Scientist: The target is a DUF6883 domain-containing protein from Desulfobacterales: MTLGDIVDEIFIDPRKLTHYALNLNSLHGKHKAIVFQKVFNYNQNNHNHLLKQLQNKALKSETFFHSKDKYGSRYTVDIDIEGINKQKGTVRTGWIITKNSNQARLATIYVLKEKK

The starting binder is a nanobody, numbered sequentially along its chain: QVQLVESGGGLVQAGGSLRLSCAASGYTGGIHIYGWFRQAPGKEREGVAAMIVFVGYTLYADSVKGRFTISRDKGKNTVYLQMDSLKPEDTATYYCAAEGWGRGDYDEYQWGQGTQVTVSS

Here is the predicted structure of the unmutated complex.
Amino acid sequence: MTLGDIVDEIFIDPRKLTHYALNLNSLHGKHKAIVFQKVFNYNQNNHNHLLKQLQNKALKSETFFHSKDKYGSRYTVDIDIEGINKQKGTVRTGWIITKNSNQARLATIYVLKEKK
Amino acid sequence: QVQLVESGGGLVQAGGSLRLSCAASGYTGGIHIYGWFRQAPGKEREGVAAMIVFVGYTLYADSVKGRFTISRDKGKNTVYLQMDSLKPEDTATYYCAAEGWGRGDYDEYQWGQGTQVTVSS
């Protein structure tokens, strides 16, 4: 089952990357940002290269149910990502689908593992 | 409901050591980051150490590198901060934090109530 079997489209607020997961100055996001920089050489300035891969791959990737609560249904999608210098790894993404929505919204993103 | 409970704070002389513990309960989805933060009076809360569970990285603020060590007990959802060679500037309230997926639109740390560490000269 792919994310595209559940929704027709995705939405990624770029601030999930620029203000959080790739932001070394964010109290809440700096630990993710350090890992993205170490593994993939991603940062705030080159975030579009990561964003494009997420937009191109998320709907086609295998998805797994994670949980359901008052915010909606949540699914995880593990996406193979290539870094700026062709480093390879897997990024875990979490998507929320509110009730009666045909759109999955990116809720969380972090590096799952390096590949060499 | 998620709870984080810190312990191990206290008064110690400069050059001394303390070991902080944090017990996490109520997590049903995986925890992917454990963190230790501190806040001195009149200052903003700052990150001290973090453990990125799946990639196995540990991260430290420059001011504590080589002196502090984060670790965890995989079987008990317990994270530790070993603090060696303590300095008066390490005096602060120390907060345990954990980040798990599924809380609203952002991953956010859940916070403990804090434990006081006071380092006398």

Every structure and outcome here comes from computed predictions rather than from measurement.

True or false: changing the binder's Asp105 to Ala, in CDR3, would outperform the starting design.

Colleague: False, the two are predicted to tie. Asp105 forms a salt bridge with target Arg105 and a backbone hydrogen bond with target Lys16. Alanine cannot keep the salt bridge, but its placement is too uncertain to say what it does instead. The starting design remains the running best.

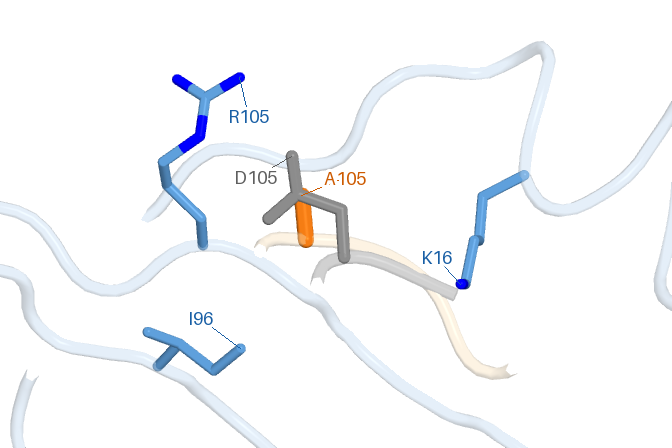
Binder Asp105 to Ala, with the old side chain in gray, the new one in orange, and target Lys16, Ile96 and Arg105 in blue. Throughout, dashed lines are the polar contacts of just the one model drawn; some don't hold up in repeat predictions, and the text doesn't count them.

Scientist: Could Gly104 to Ala, next door in CDR3, give the binder a tighter hold?

Colleague: No, the predicted hold stays similar. Glycine grazes target Tyr71, Arg74 and Ala107, and alanine only brushes target Arg74 and Ile96. Binder Asp105 loses its salt bridge and backbone hydrogen bond, which suggests that neither is essential. Gly104 stays.

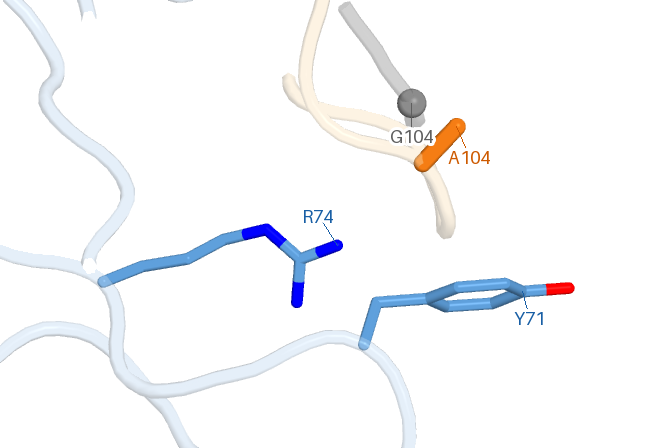
Binder Gly104 to Ala, beside target Tyr71 and Arg74.

Scientist: Is changing the binder's Asp105 to Trp likely to strengthen binding?

Colleague: No, it is predicted to be neutral, so Asp105 stays. Tryptophan gives up the polar links to target Lys16 and Arg105 and rests against target Ile96. The hydrophobic contact may roughly repay what is lost, or this position may simply matter little.

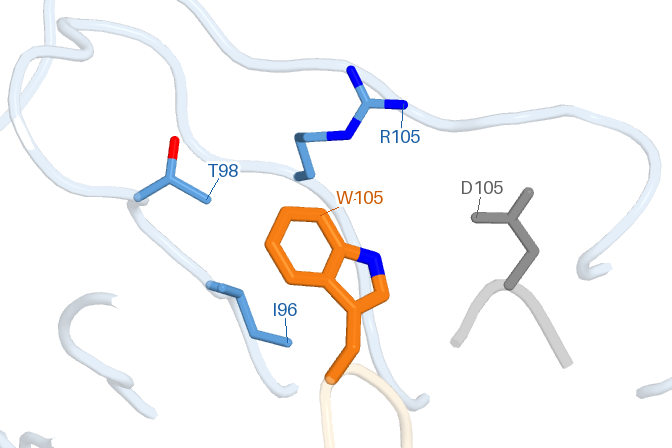
Binder Asp105 to Trp, with the old binder overlaid on the new pose, near target Ile96, Thr98 and Arg105.

Scientist: What does Tyr106 to Phe, also in CDR3, do to complex formation?

Colleague: It is predicted to leave it about the same. Tyrosine lightly touches target Lys16 and Ala107. Without the hydroxyl, the ring settles against that lysine, and binder Trp101 gains contact with target Thr76. The added packing brings no clear benefit, and the running best is unchanged.

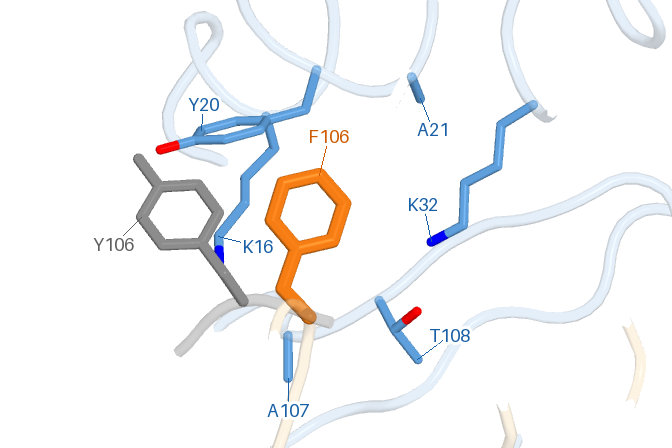
Binder Tyr106 to Phe, among target residues including Lys16, Tyr20 and Ala107.

Scientist: Briefly: Ile52 to Ala, in CDR2, and binding?

Colleague: It greatly improves predicted binding and becomes the running best. Isoleucine presses against His31 and Val35 on a target helix, whereas alanine just grazes Val35. Nearby, binder Val55 gains a backbone-to-backbone hydrogen bond with target Leu112 and packs against target Lys113. Removing bulk plausibly lets CDR2 settle against that strand. The gain comes even though binder Asp105 loses its polar links and binder Asp107 loses its salt bridge to target Lys32.

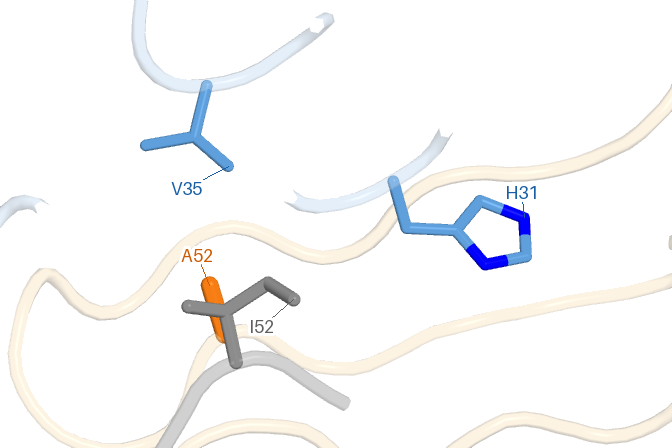
Binder Ile52 to Ala, beside target His31 and Val35.

Scientist: With Ala52 carried forward, could Ile33 to Val, in CDR1, boost affinity?

Colleague: No, it is expected to reduce binding. Ile33 lies against target His31 and Lys32, which the shorter valine hardly reaches. Lost packing probably outweighs the gains elsewhere, including binder Arg103 meeting target Tyr71 and the return of binder Asp105's salt bridge. Ile33 stays.

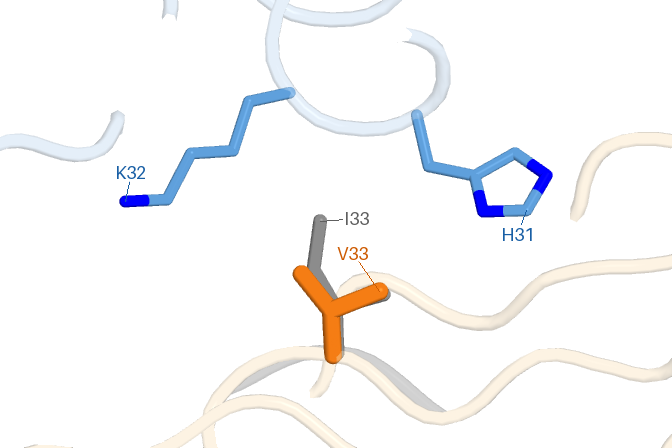
Binder Ile33 to Val, beside target His31 and Lys32.

Scientist: True or false: Tyr109 to Ser, in CDR3, would outperform the running best.

Colleague: False, it is predicted to underperform by a wide margin, so Tyr109 stays. Both residues contact target His28. Serine even adds a hydrogen bond to target Tyr20, while binder Trp101 picks up target Thr76. These contacts don't explain the drop, though the aromatic ring may supply shape or loop support that serine cannot.

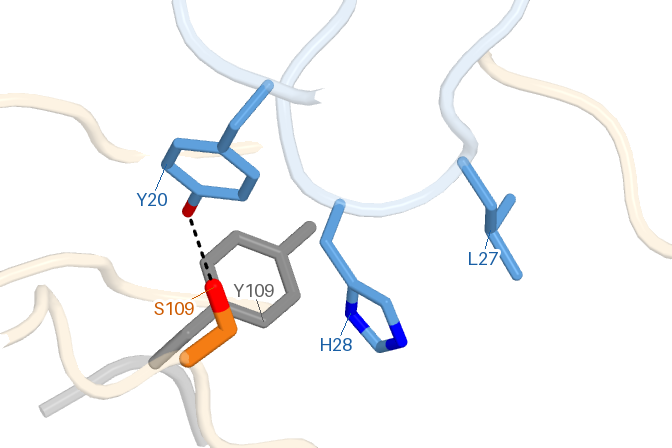
Binder Tyr109 to Ser, with target Tyr20, Leu27 and His28.

Scientist: Could Ala50 to His, in CDR2, tighten the hold on the target?

Colleague: No, the modelled hold is looser, and Ala50 stays. Either residue sits against target His31. With histidine, binder Leu59 loses its contact with His31, and binder Val55 loses its backbone bond to target Leu112. Binder Tyr109 now reaches His31 and binder Asp107 regains its salt bridge, but the larger side chain may crowd a spot that suits a methyl group.

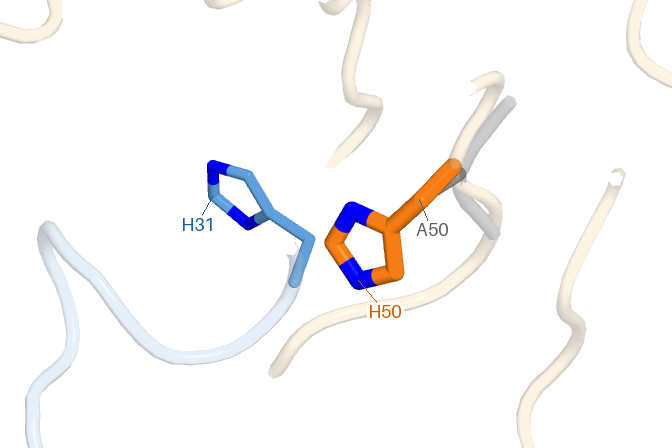
Binder Ala50 to His, beside target His31.

Scientist: Is Glu99 to Ser, in CDR3, likely to strengthen binding?

Colleague: Yes, predicted binding is stronger, and this becomes the running best. Glutamate hydrogen-bonds to and leans on target Tyr20 and forms a salt bridge with target Lys32, whereas serine only skims that lysine. However, binder Asp107 takes over the salt bridge and gains a backbone hydrogen bond to Tyr20, while binder His32 comes against the lysine. Perhaps the two acidic residues compete for one partner, and removing one allows a better fit. Binder Val55 loses its links to target Leu112 and Lys113 along the way.

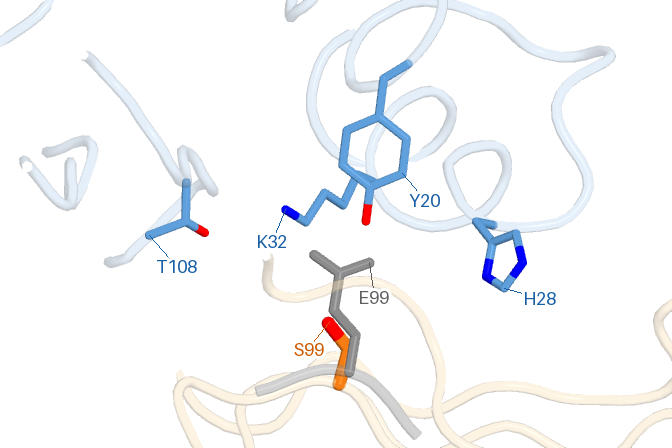
Binder Glu99 to Ser, with target Tyr20, His28, Lys32 and Thr108.

Scientist: With Ala52 and Ser99 in the binder, could Tyr57 to Val, in CDR2, raise its affinity?

Colleague: No, predicted affinity falls, so Tyr57 stays. Tyrosine lies across target Lys38 and Val39 and hydrogen-bonds to target Glu114. Valine lacks both the reach and the hydroxyl, and merely brushes target Val35 and Lys38. Binder Val55 recovers its links to the target strand, apparently without making up the loss.

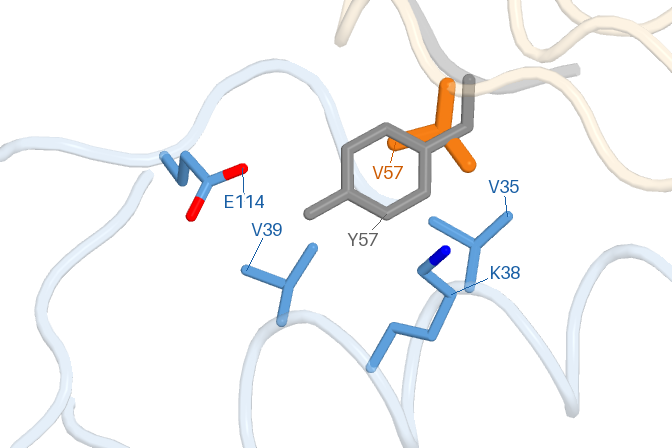
Binder Tyr57 to Val, with target Val35, Lys38, Val39 and Glu114.

Scientist: True or false: Phe54 to Leu, in CDR2, would beat the running best.

Colleague: False, it is predicted to bind far more weakly. Both side chains meet target Tyr110 and Leu112, so the contact partners alone don't account for it. A flat aromatic ring may cover this hydrophobic patch better than branched leucine does. Phe54 stays.

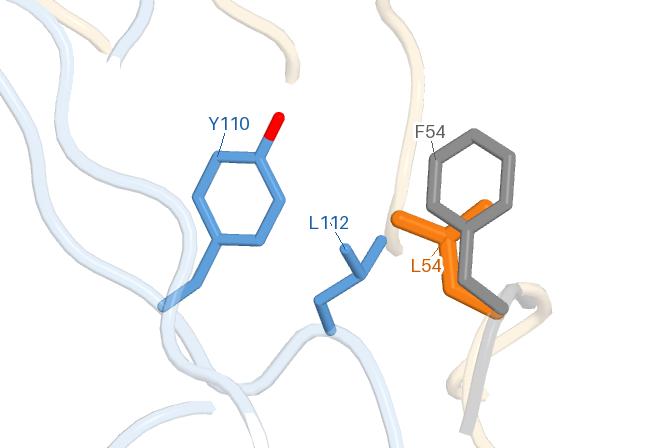
Binder Phe54 to Leu, beside target Tyr110 and Leu112.

Scientist: Could Leu59 to Thr, further along CDR2, give a tighter hold?

Colleague: No, a looser one is predicted, and Leu59 stays. Leucine spans target His31, Ile34 and Lys38, while the shorter, more polar threonine keeps only Ile34. Other packing disappears too: binder Phe37 on target His31, binder Asp107 on target Thr108, and binder Trp111 on target Leu27. Leucine may help seat the whole binder against the helix.

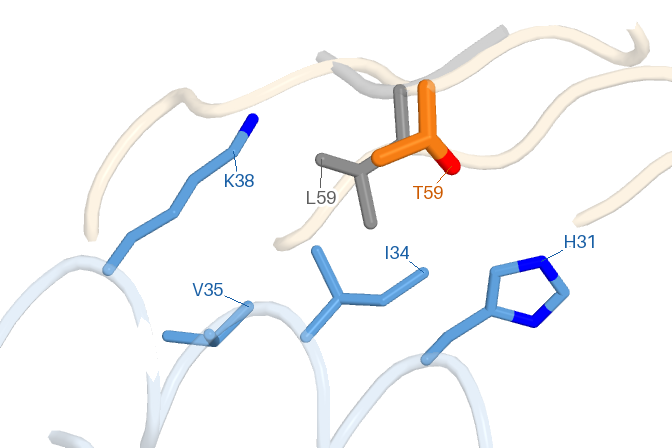
Binder Leu59 to Thr, with target His31, Ile34, Val35 and Lys38.

Scientist: Is Ile33 to Ala, in CDR1, likely to strengthen binding?

Colleague: No, it is predicted to weaken it sharply, so Ile33 stays. Alanine gives up the packing against target His31 and Lys32 and makes no lasting contact of its own. Binder His32 also loses Lys32, and binder Asp107 and Tyr109 lose backbone hydrogen bonds to target Tyr20 and His28, respectively. Together with the valine step, this suggests that the cost grows as the side chain shrinks.

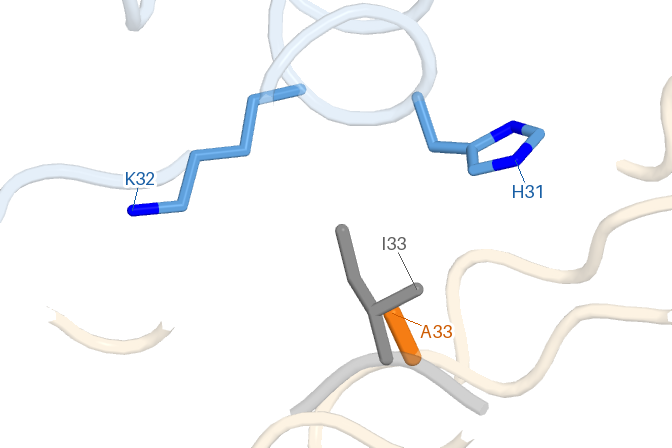
Binder Ile33 to Ala, beside target His31 and Lys32.

Scientist: Predict the effect of Tyr57 to Asp, in CDR2, on complex formation.

Colleague: Complex formation is predicted to be strongly disfavoured, and Tyr57 stays. Aspartate cannot be placed reliably, so any explanation is tentative. Like valine, it lacks the ring that covers target Lys38 and Val39. It could also bring a negative charge near target Glu114, the tyrosine's hydrogen-bond partner.

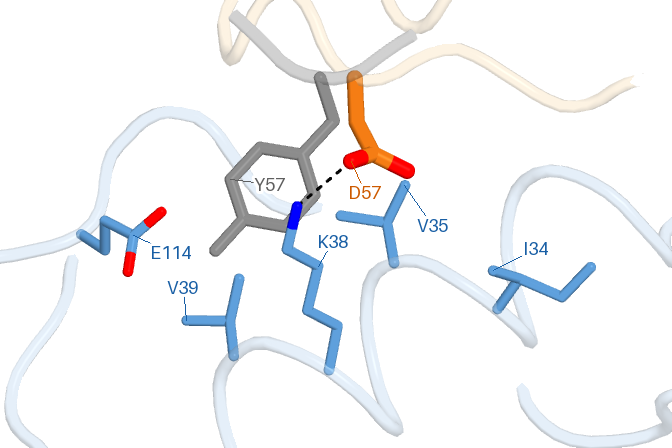
Binder Tyr57 to Asp, with target Ile34, Val35, Lys38, Val39 and Glu114.

Scientist: Briefly: Glu108 to Asp, in CDR3, and binding?

Colleague: It impairs predicted binding, so Glu108 stays. Both residues carry the same charge and rest against target His28, leaving no clear cause in the contacts. Glutamate's extra methylene may allow a more comfortable fit.

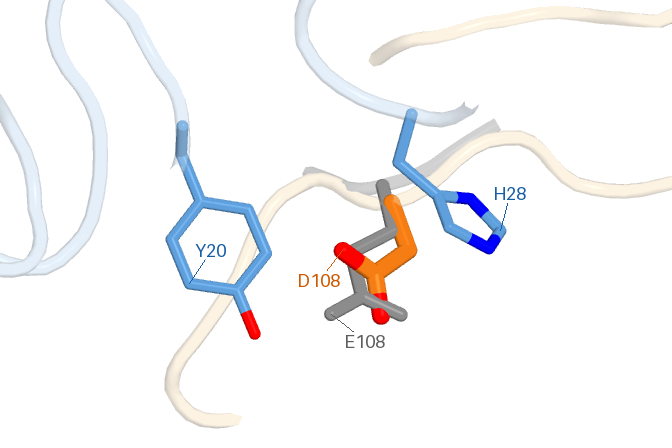
Binder Glu108 to Asp, near target Tyr20 and His28.

Scientist: Could Ala52 to Pro, in CDR2, boost affinity?

Colleague: No, computed binding is far weaker, and Ala52 stays. Where alanine grazes target Val35, proline meets target Tyr110, and the binder shifts its pose. Binder Tyr27 gains a hydrogen bond to target Asp69, and binder His32 trades target Lys32 for Thr108, but binder Ile33 loses target His31 and Lys32. Proline's rigid ring may distort the loop. Since alanine also beats isoleucine, this position seems to suit a small, unrestrictive residue.

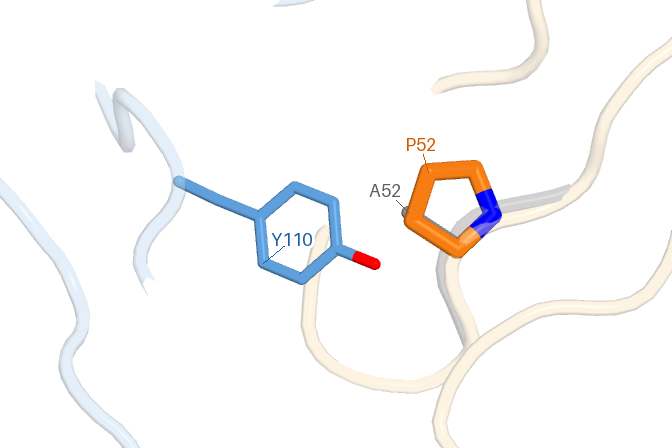
Binder Ala52 to Pro, with the old binder overlaid on the new pose, beside target Tyr110.

Scientist: True or false: Gly29 to Asp, in CDR1, would outperform the running best.

Colleague: False, the prediction is a tie, so Gly29 stays. Glycine skims target His66, and aspartate finds no stable partner. Binder Trp101 gains a backbone hydrogen bond to His66, while binder Tyr106 loses contact with target Lys16. Position 29 appears peripheral to the interface.

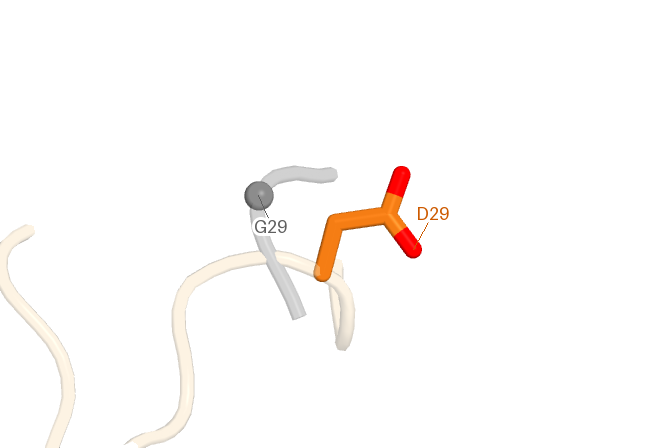
Binder Gly29 to Asp, with the old binder overlaid on the new pose and no target residue close enough to draw.

Scientist: Could Gly100 to Tyr, in CDR3, give the binder a tighter hold?

Colleague: Yes, the predicted hold is tighter, and this becomes the running best. Neither residue keeps contact with the target, so the effect is probably indirect. Binder Trp101 and Gly102 gain backbone hydrogen bonds to target His66, and binder Val55 regains target Lys113. Replacing flexible glycine may steady CDR3 against the His66 strand. In exchange, binder Ile33 loses target Lys32, and binder Asp107 loses its backbone bond to target Tyr20 and its packing against target Thr108.

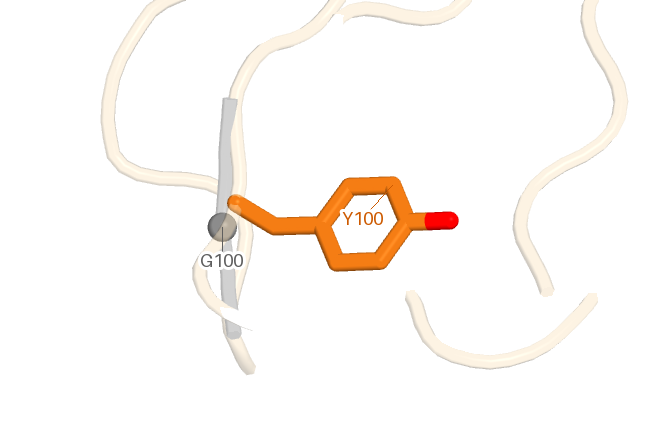
Binder Gly100 to Tyr, with no target residue close enough to draw.

Scientist: Which design is best overall?

Colleague: The one carrying the substitutions Ile52 to Ala, Glu99 to Ser and Gly100 to Tyr. It is predicted to bind far better than the start, and its interface is modelled with confidence.

Its sequence is: QVQLVESGGGLVQAGGSLRLSCAASGYTGGIHIYGWFRQAPGKEREGVAAMAVFVGYTLYADSVKGRFTISRDKGKNTVYLQMDSLKPEDTATYYCAASYWGRGDYDEYQWGQGTQVTVSS

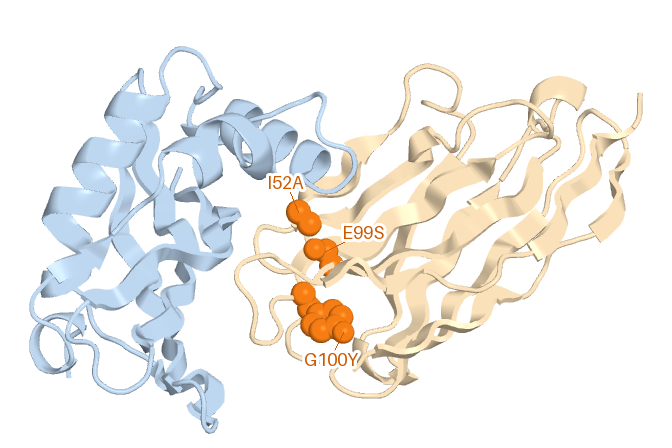
The whole final complex, with the target in pale blue, the binder in pale orange, and the side chains of binder Ala52, Ser99 and Tyr100 as orange spheres.

Scientist: So what does this target want from a binder?

Colleague: The predictions favor well-fitted hydrophobic and aromatic side chains. Along the target helix, that means binder Ile33 against target His31, binder Leu59 across target His31, Ile34 and Lys38, and binder Tyr57 over target Lys38 and Val39, with a hydrogen bond to target Glu114. They also favor the rings of binder Phe54, against target Tyr110 and Leu112, and binder Tyr109, against target His28. Binder Trp101 nestles among target strand residues including His66, Arg74 and Trp95, though no step tests its importance.

Around those contacts, the predictions favor small binder residues, with alanine at 50 and 52 and serine at 99, leaving binder Asp107 to pair with target Lys32. They prefer tyrosine to glycine at binder position 100, perhaps for loop shape. The substitutions tried at binder positions 29, 104, 105 and 106 make little difference. The changes to avoid in the binder, on these predictions, are shortening Ile33, Leu59 or Glu108, removing the rings at 54, 57 or 109, adding bulk at 50, and placing isoleucine or proline at 52.